Student: The target is a DUF559 domain-containing protein: MDKRAAELLIAPKWPRTEVASTATLRNAGLDDRLLTQAVRAGALVRLRRGAYILARRWAALPPWEKDAARIDAHVEGTGGASVYCLGSAAIIHGLSVWNSGPLVHVATEYAGSTTSRGADTRSHRLDLDEKDVVVAIRRGRRLRVTSKPRTAADCARLLPFEEAVVVGDSALLSGVSREEIREAIVNGSPRGRRQALAVLEALEPKTESVGESRTRVLIERLGFARPVAQLRLMTGEGPHRVDFAWIELRIIIEFDGEGKYMDYAPTPQVLLAERRRENLLMEQGWIFVRLSWSDLERPEEVRRRLEAAIARARRRTA

The starting minibinder is: MLTEEDRDELERLMRKMFRGGEFHPSMVFRLRARPFYKKLTEEDLREVLGEKNFRRLMEYMEEYR

Predicted complex (target, then binder):
Amino acid sequence: MDKRAAELLIAPKWPRTEVASTATLRNAGLDDRLLTQAVRAGALVRLRRGAYILARRWAALPPWEKDAARIDAHVEGTGGASVYCLGSAAIIHGLSVWNSGPLVHVATEYAGSTTSRGADTRSHRLDLDEKDVVVAIRRGRRLRVTSKPRTAADCARLLPFEEAVVVGDSALLSGVSREEIREAIVNGSPRGRRQALAVLEALEPKTESVGESRTRVLIERLGFARPVAQLRLMTGEGPHRVDFAWIELRIIIEFDGEGKYMDYAPTPQVLLAERRRENLLMEQGWIFVRLSWSDLERPEEVRRRLEAAIARARRRTA
Amino acid sequence: MLTEEDRDELERLMRKMFRGGEFHPSMVFRLRARPFYKKLTEEDLREVLGEKNFRRLMEYMEEYR
Repeated sequence: MDKRAAELLIAPKWPRTEVASTATLRNAGLDDRLLTQAVRAGALVRLRRGAYILARRWAALPPWEKDAARIDAHVEGTGGASVYCLGSAAIIHGLSVWNSGPLVHVATEYAGSTTSRGADTRSHRLDLDEKDVVVAIRRGRRLRVTSKPRTAADCARLLPFEEAVVVGDSALLSGVSREEIREAIVNGSPRGRRQALAVLEALEPKTESVGESRTRVLIERLGFARPVAQLRLMTGEGPHRVDFAWIELRIIIEFDGEGKYMDYAPTPQVLLAERRRENLLMEQGWIFVRLSWSDLERPEEVRRRLEAAIARARRRTA
Repeated sequence: MLTEEDRDELERLMRKMFRGGEFHPSMVFRLRARPFYKKLTEEDLREVLGEKNFRRLMEYMEEYR
């Protein structure tokens, strides 16, 4: 059976969810033999034993939705008995993650995992008390996950600095206080506490995207002064809000990753109005530095561009 | 009804998601934090986002607290 034939048999009977269990599909009239044939034909992706997604849906998912689908598949295969942590907990809470990888992270009583839990899972020994574990409702299922403050604290201890800041920025945005995160850091394990407190100090809830969090971390790691986030500036054609600024130097730093996994497109009128406001700011003496995703991977090029902008600003004020 | 300034801020938020390559669930928290959120109607959101992205946003708002 070819891919197209399999798609025609399966898609009309697929449930509303992205990920479906074998049991759900069987109840919809899709037996195990058909599911096996559909995987072989490339019409389905088996995310793990007992959990599937349509191949065309999988190919269309952005990275963060693929990560969420892997968690959903784990929930289907384990009945939701696990406590999700770290990047998986962040995803369950709707928090931003960067470079989370394909693994599902769960808490356990012992360090390390057994292979009986599957190759798609990483176990972490975490000393959790009752307040550290909450119930989330996800796709109609109850599942256990570390609380938002504990999730931010664990990420701050255990993830690379930049990845931890991405999670923490969005945790603050979601309504978690700095005090809640600090308490989770200081009242928990001493391992990784120094890094976790440094992550906490670096958080900025005004940051509006993963790219902006990464940009801010890069600027500070290169040794530049922390810029003001989300500065609102007035022009003759109305207000304009910028990602970052060094106000006294009149330098604006913006992240522009260019859309990839969206079908939203601004109108030409919106784009023209925004360009006009930017031109007005440049006439006021503002210098714009715009960074893309690829620029964030080239720290010495970014350093050179920021140093050039600073030198230019200082010559003007000299 | 949203003021012109509130509408510009909503449009800017949606454009940031486009520029960042992300229609990510965390935008729900940013939208809820805006002062104009209490005045925001479904029609306002449909007008700015279009029907497809409006439905996606509504799913995220139901999913994430």

Tutor: The structures and binding effects we discuss are all computed, and however plausible, none is measured.

Student: What does Arg30→Asp do in the binder?

Tutor: It is predicted to weaken binding. Arg30 lies against the target's Leu173 and Glu208 and hydrogen-bonds to the Thr207 backbone. Aspartate loses that bond and brings a negative charge beside Glu208, which probably repels it.

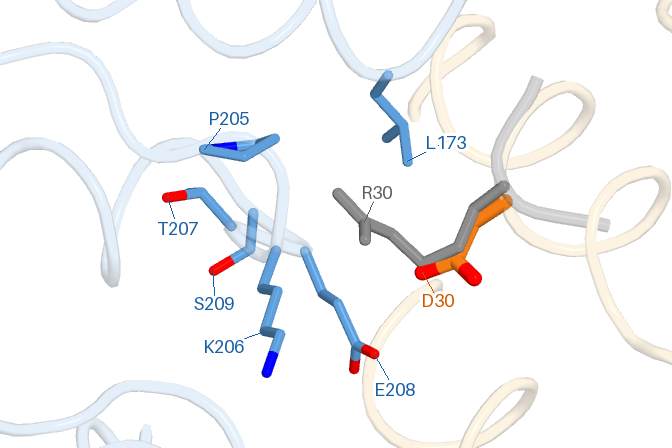
Arg30→Asp near target Leu173, Thr207 and Glu208, with the old side chain gray, the new one orange and target residues blue. Each close-up shows one of several predicted models, with close polar atoms joined by dashes; the description keeps to bonds found in a majority of the models.

Student: And Glu11→Tyr, in the first helix?

Tutor: The predicted effect is neutral. A hydrogen bond to the target's Tyr264 gives way to contact with its Val270, perhaps an even trade. We keep the starting design.

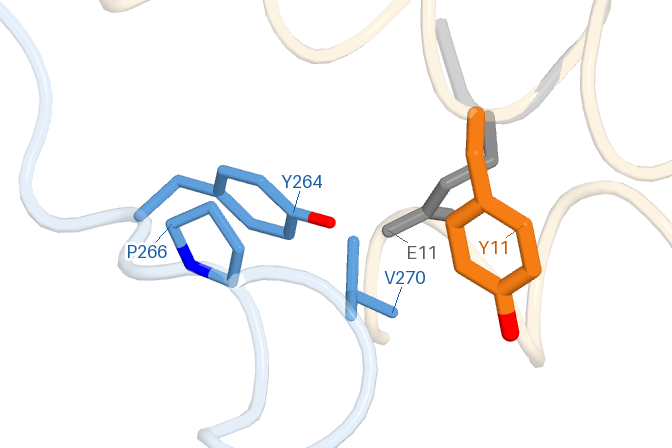
Glu11→Tyr near target Tyr264 and Val270.

Student: What about Phe29→Asn with Lys52→Glu?

Tutor: That gives a large predicted loss. Phe29, in the second helix, rests against the target's Gly94, Leu173 and Ser174, while asparagine reaches only Ser174. In the fourth helix, Lys52's salt bridge to target Asp263 becomes a meeting of like charges. Either replacement could be responsible.

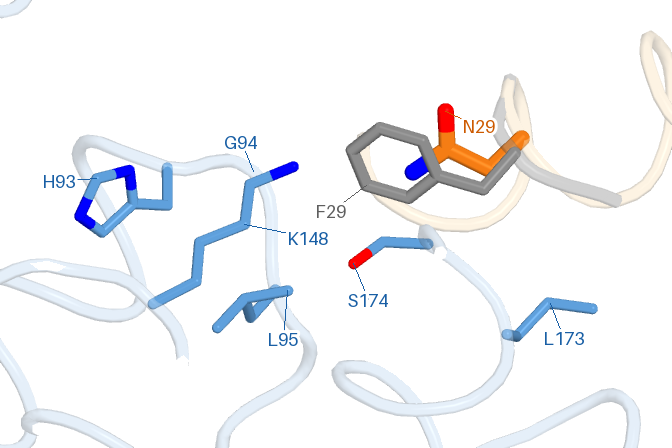
Phe29→Asn near target Gly94, Leu173 and Ser174.

Student: Suppose we combine Glu22→Ile and Lys52→Ile?

Tutor: The pair is predicted to be deleterious. In the binder's loop, position 22 keeps touching the target's Trp64 and exchanges its Val210 for Trp98 and Trp293. Ile52 makes no lasting target contact. Losing the Asp263 salt bridge may outweigh the new packing, but the two effects cannot be separated.

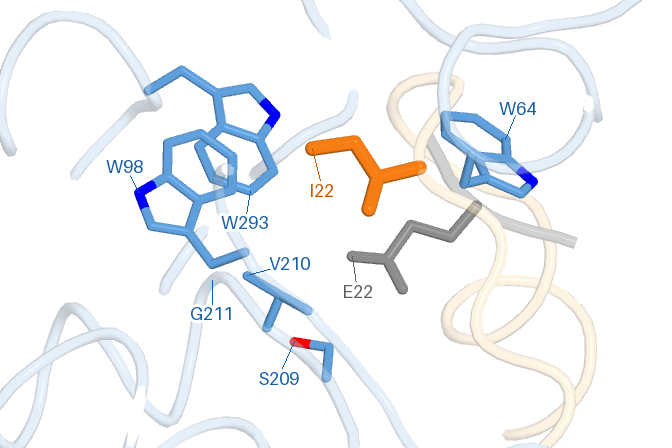
Glu22→Ile near target Trp64, Trp98, Val210 and Trp293.

Student: How does Phe29→Arg fare alone?

Tutor: It is predicted to weaken binding greatly. Arginine hydrogen-bonds to the target backbone at His93 and Gly94, but gives up the ring's packing and approaches the target's positive Lys148. This patch seems to prefer a large nonpolar group.

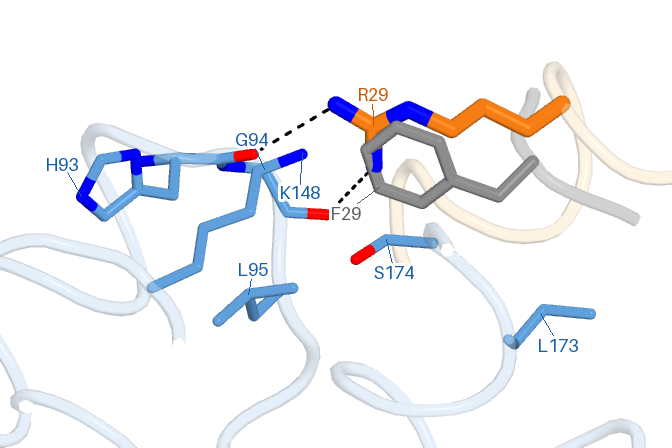
Phe29→Arg near target His93, Gly94, Lys148 and Leu173.

Student: And His24→Ser together with Arg30→Leu?

Tutor: Predicted binding is about unchanged, so neither is kept. Ser24 still touches the target's Trp64, though not its Ser96. Leu30 retains contact with target Leu173 and Glu208 without the Thr207 bond. Aspartate lost that bond too, which suggests its charge was the greater problem.

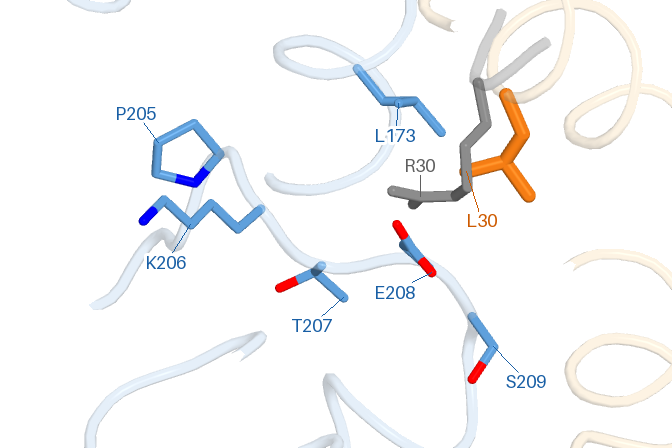
Arg30→Leu near target Leu173, Thr207 and Glu208.

Student: What happens with Gly20→Asn?

Tutor: There is a predicted gain. At the end of the first helix, glycine only grazes the target. Asparagine settles against the target's Phe255 and hydrogen-bonds to Ser209 and the Gly257 backbone, while its own backbone bonds to Trp293. A small amide apparently fills unused space and finds polar partners there. This becomes the best design so far.

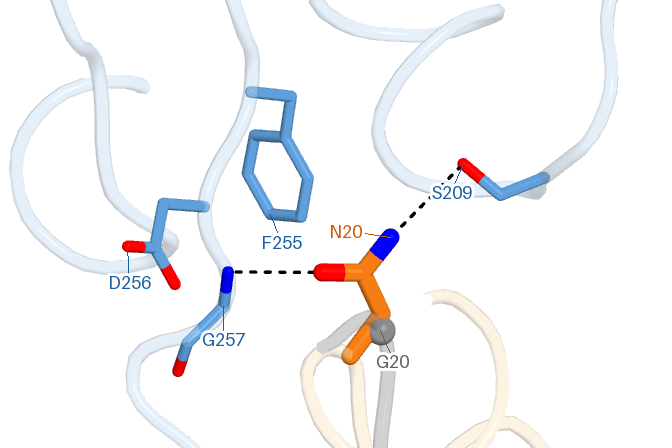
Gly20→Asn near target Ser209, Phe255 and Gly257.

Student: On that design, what do Glu5→Asp and Glu11→Asp do?

Tutor: Together they are predicted to be neutral, and we leave them out. Asp5 preserves the salt bridge to the target's Arg232 but loses contact with Pro239. Asp11 hydrogen-bonds to target Tyr264, which Glu11 hardly reaches in this design. Shorter acids seem adequate here.

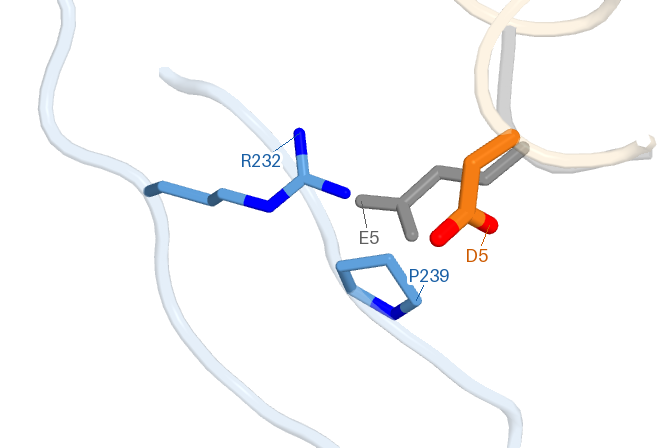
Glu5→Asp near target Arg232 and Pro239.

Student: What about Asn20→Lys?

Tutor: Binding is predicted to weaken. Lysine leans on the target's Met262, abandoning Phe255 and the hydrogen bonds to Ser209, Gly257 and Trp293. The long, charged chain probably cannot fit where the compact amide does, so Asn20 stays.

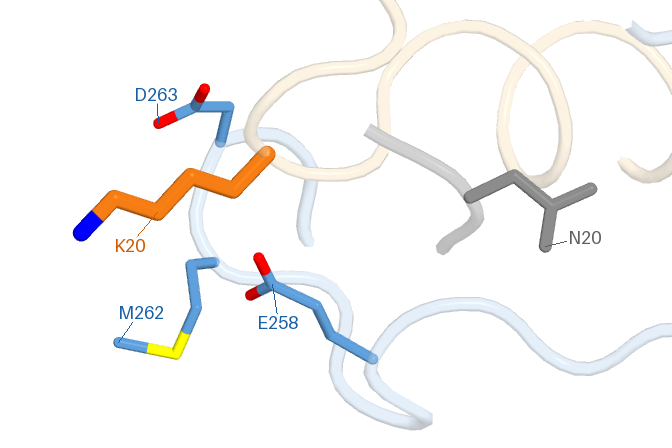
Asn20→Lys, with the old binder laid onto the new pose, near target Glu258, Met262 and Asp263.

Student: And Asn53→Glu, in the fourth helix?

Tutor: The predicted loss is large. Asn53 hydrogen-bonds to the backbone of the target's Asp263, whereas glutamate lies against Tyr264. The binder also shifts, and its Glu5 and Glu9 lose their salt bridges to target Arg232 and Arg241. Losing one local bond may thus unsettle distant contacts.

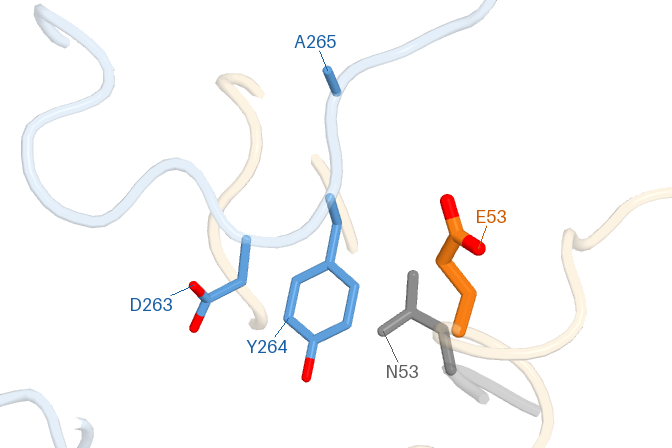
Asn53→Glu near target Asp263 and Tyr264.

Student: How about Met14→Ile with Ser26→Val?

Tutor: This variant is predicted to strengthen binding. Ile14 nestles against the target's Tyr264, which methionine only brushed. Val26 keeps the backbone hydrogen bond to target Gly94 but drops serine's bond to Ser96. The binder's Leu13 and Lys16 also come to rest against target Glu208. Closer packing may explain it, though neither replacement can be credited alone. Both join Asn20 in the best design so far.

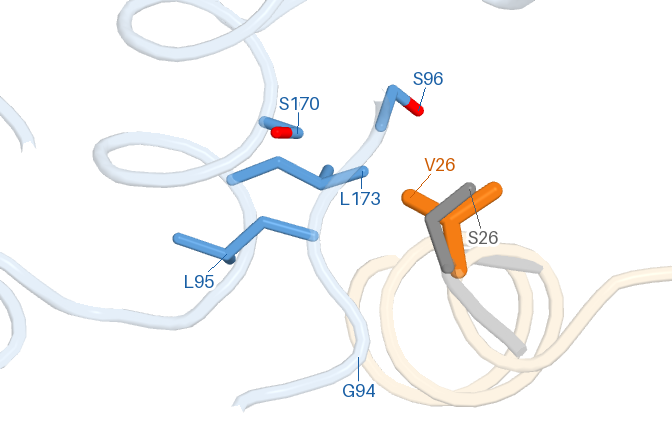
Ser26→Val near target Gly94, Leu95 and Ser96.

Student: What does Leu13→His do from there?

Tutor: It is predicted to be deleterious. Leucine sits against the target's Glu208, while histidine scarcely reaches it. The binder's Lys16 also loses its packing with target Glu208 and Glu212, so leucine may help seat this part of the helix.

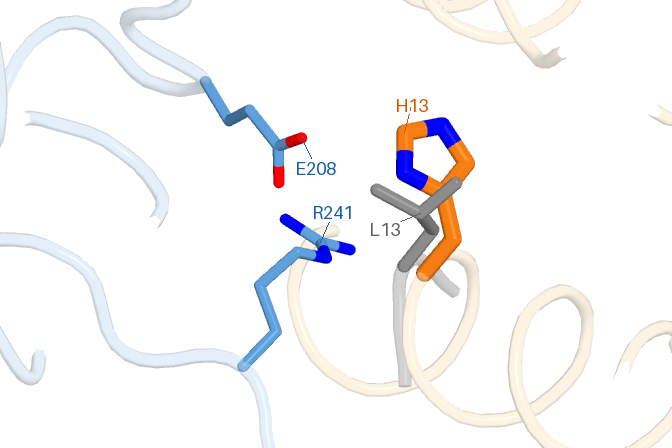
Leu13→His near target Glu208 and Arg241.

Student: And Leu13→Glu?

Tutor: This is also a predicted loss. Glutamate forms a salt bridge with the target's Arg241 but sits near the like-charged Glu208. Again Lys16's packing goes, and binder Asn20 loses its bond to target Ser209. The common thread with histidine is lost packing, which a new salt bridge apparently cannot repay.

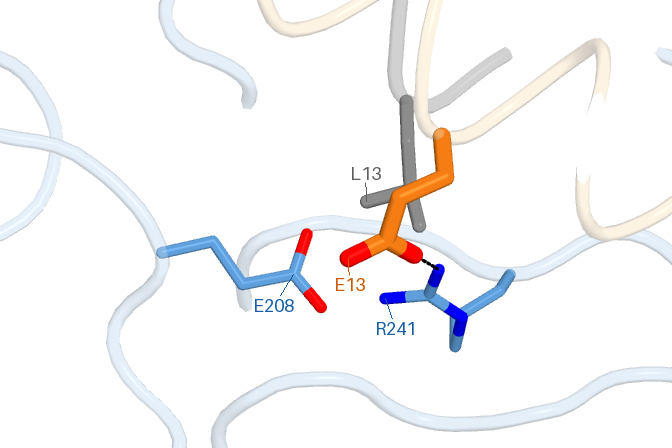
Leu13→Glu near target Glu208 and Arg241.

Student: What comes of Phe18→Lys with Tyr60→Phe?

Tutor: They are predicted to weaken binding sharply. Lys18 still touches the target's Tyr264, but without an aromatic ring. Phe60 lacks the hydroxyl that bonded to target Glu65 and largely withdraws from Trp64. The binder's Leu13 and Lys16 lose their packing against target Glu208 too. How the blame divides is unclear.

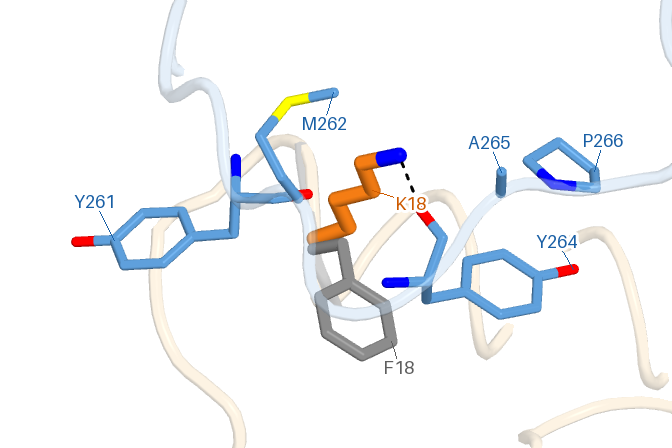
Phe18→Lys near target Met262, Tyr264 and Pro266.

Student: And Arg19→Glu with His24→Tyr?

Tutor: The result is a predicted loss. Arg19 forms a salt bridge with the target's Asp256, lies along Tyr261 and makes a backbone bond with Gly259. Glutamate loses all of these and puts like charges together. Tyr24 touches target Trp64 as histidine did, so the charge reversal is the likelier cause, though it is not isolated.

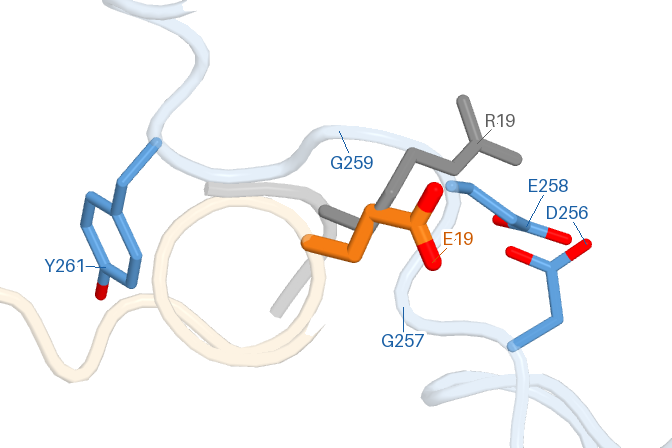
Arg19→Glu near target Asp256, Gly259 and Tyr261.

Student: Which design is best overall?

Tutor: The one carrying Met14→Ile, Gly20→Asn and Ser26→Val, with a large predicted gain over the start: MLTEEDRDELERLIRKMFRNGEFHPVMVFRLRARPFYKKLTEEDLREVLGEKNFRRLMEYMEEYR

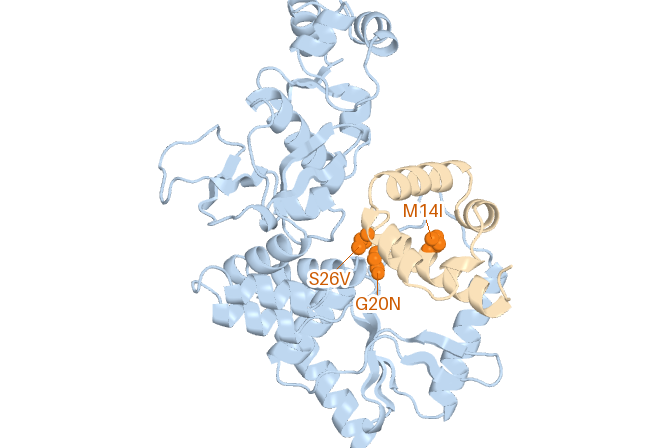
The final complex, with the target pale blue, the binder pale orange and side chains that differ from the start as orange spheres.

Student: So what does this target want from a binder?

Tutor: The predictions most clearly favor Phe29 against the target's Gly94, Leu173 and Ser174, Leu13 against its Glu208, and two small amides: Asn20 by its Ser209 and Gly257, and Asn53 at its Asp263 backbone.

With less certainty, since they changed only in pairs, they favor Ile14 and Phe18 against target Tyr264, Val26 by Gly94, Tyr60 by Trp64 and Glu65, and the positive Arg19 and Lys52 facing Asp256 and Asp263. The binder's Lys16, never varied, bridges target Glu208, Glu212 and Asp243, while its Glu5 and Glu9 pair with Arg232 and Arg241.

Binder positions 11 and 24 look more forgiving. The predictions argue against acids at 13, 30 and 53, and probably at 19 and 52, against lysine at 20, and against trading the nonpolar packing at 13 or 29 for polar contacts.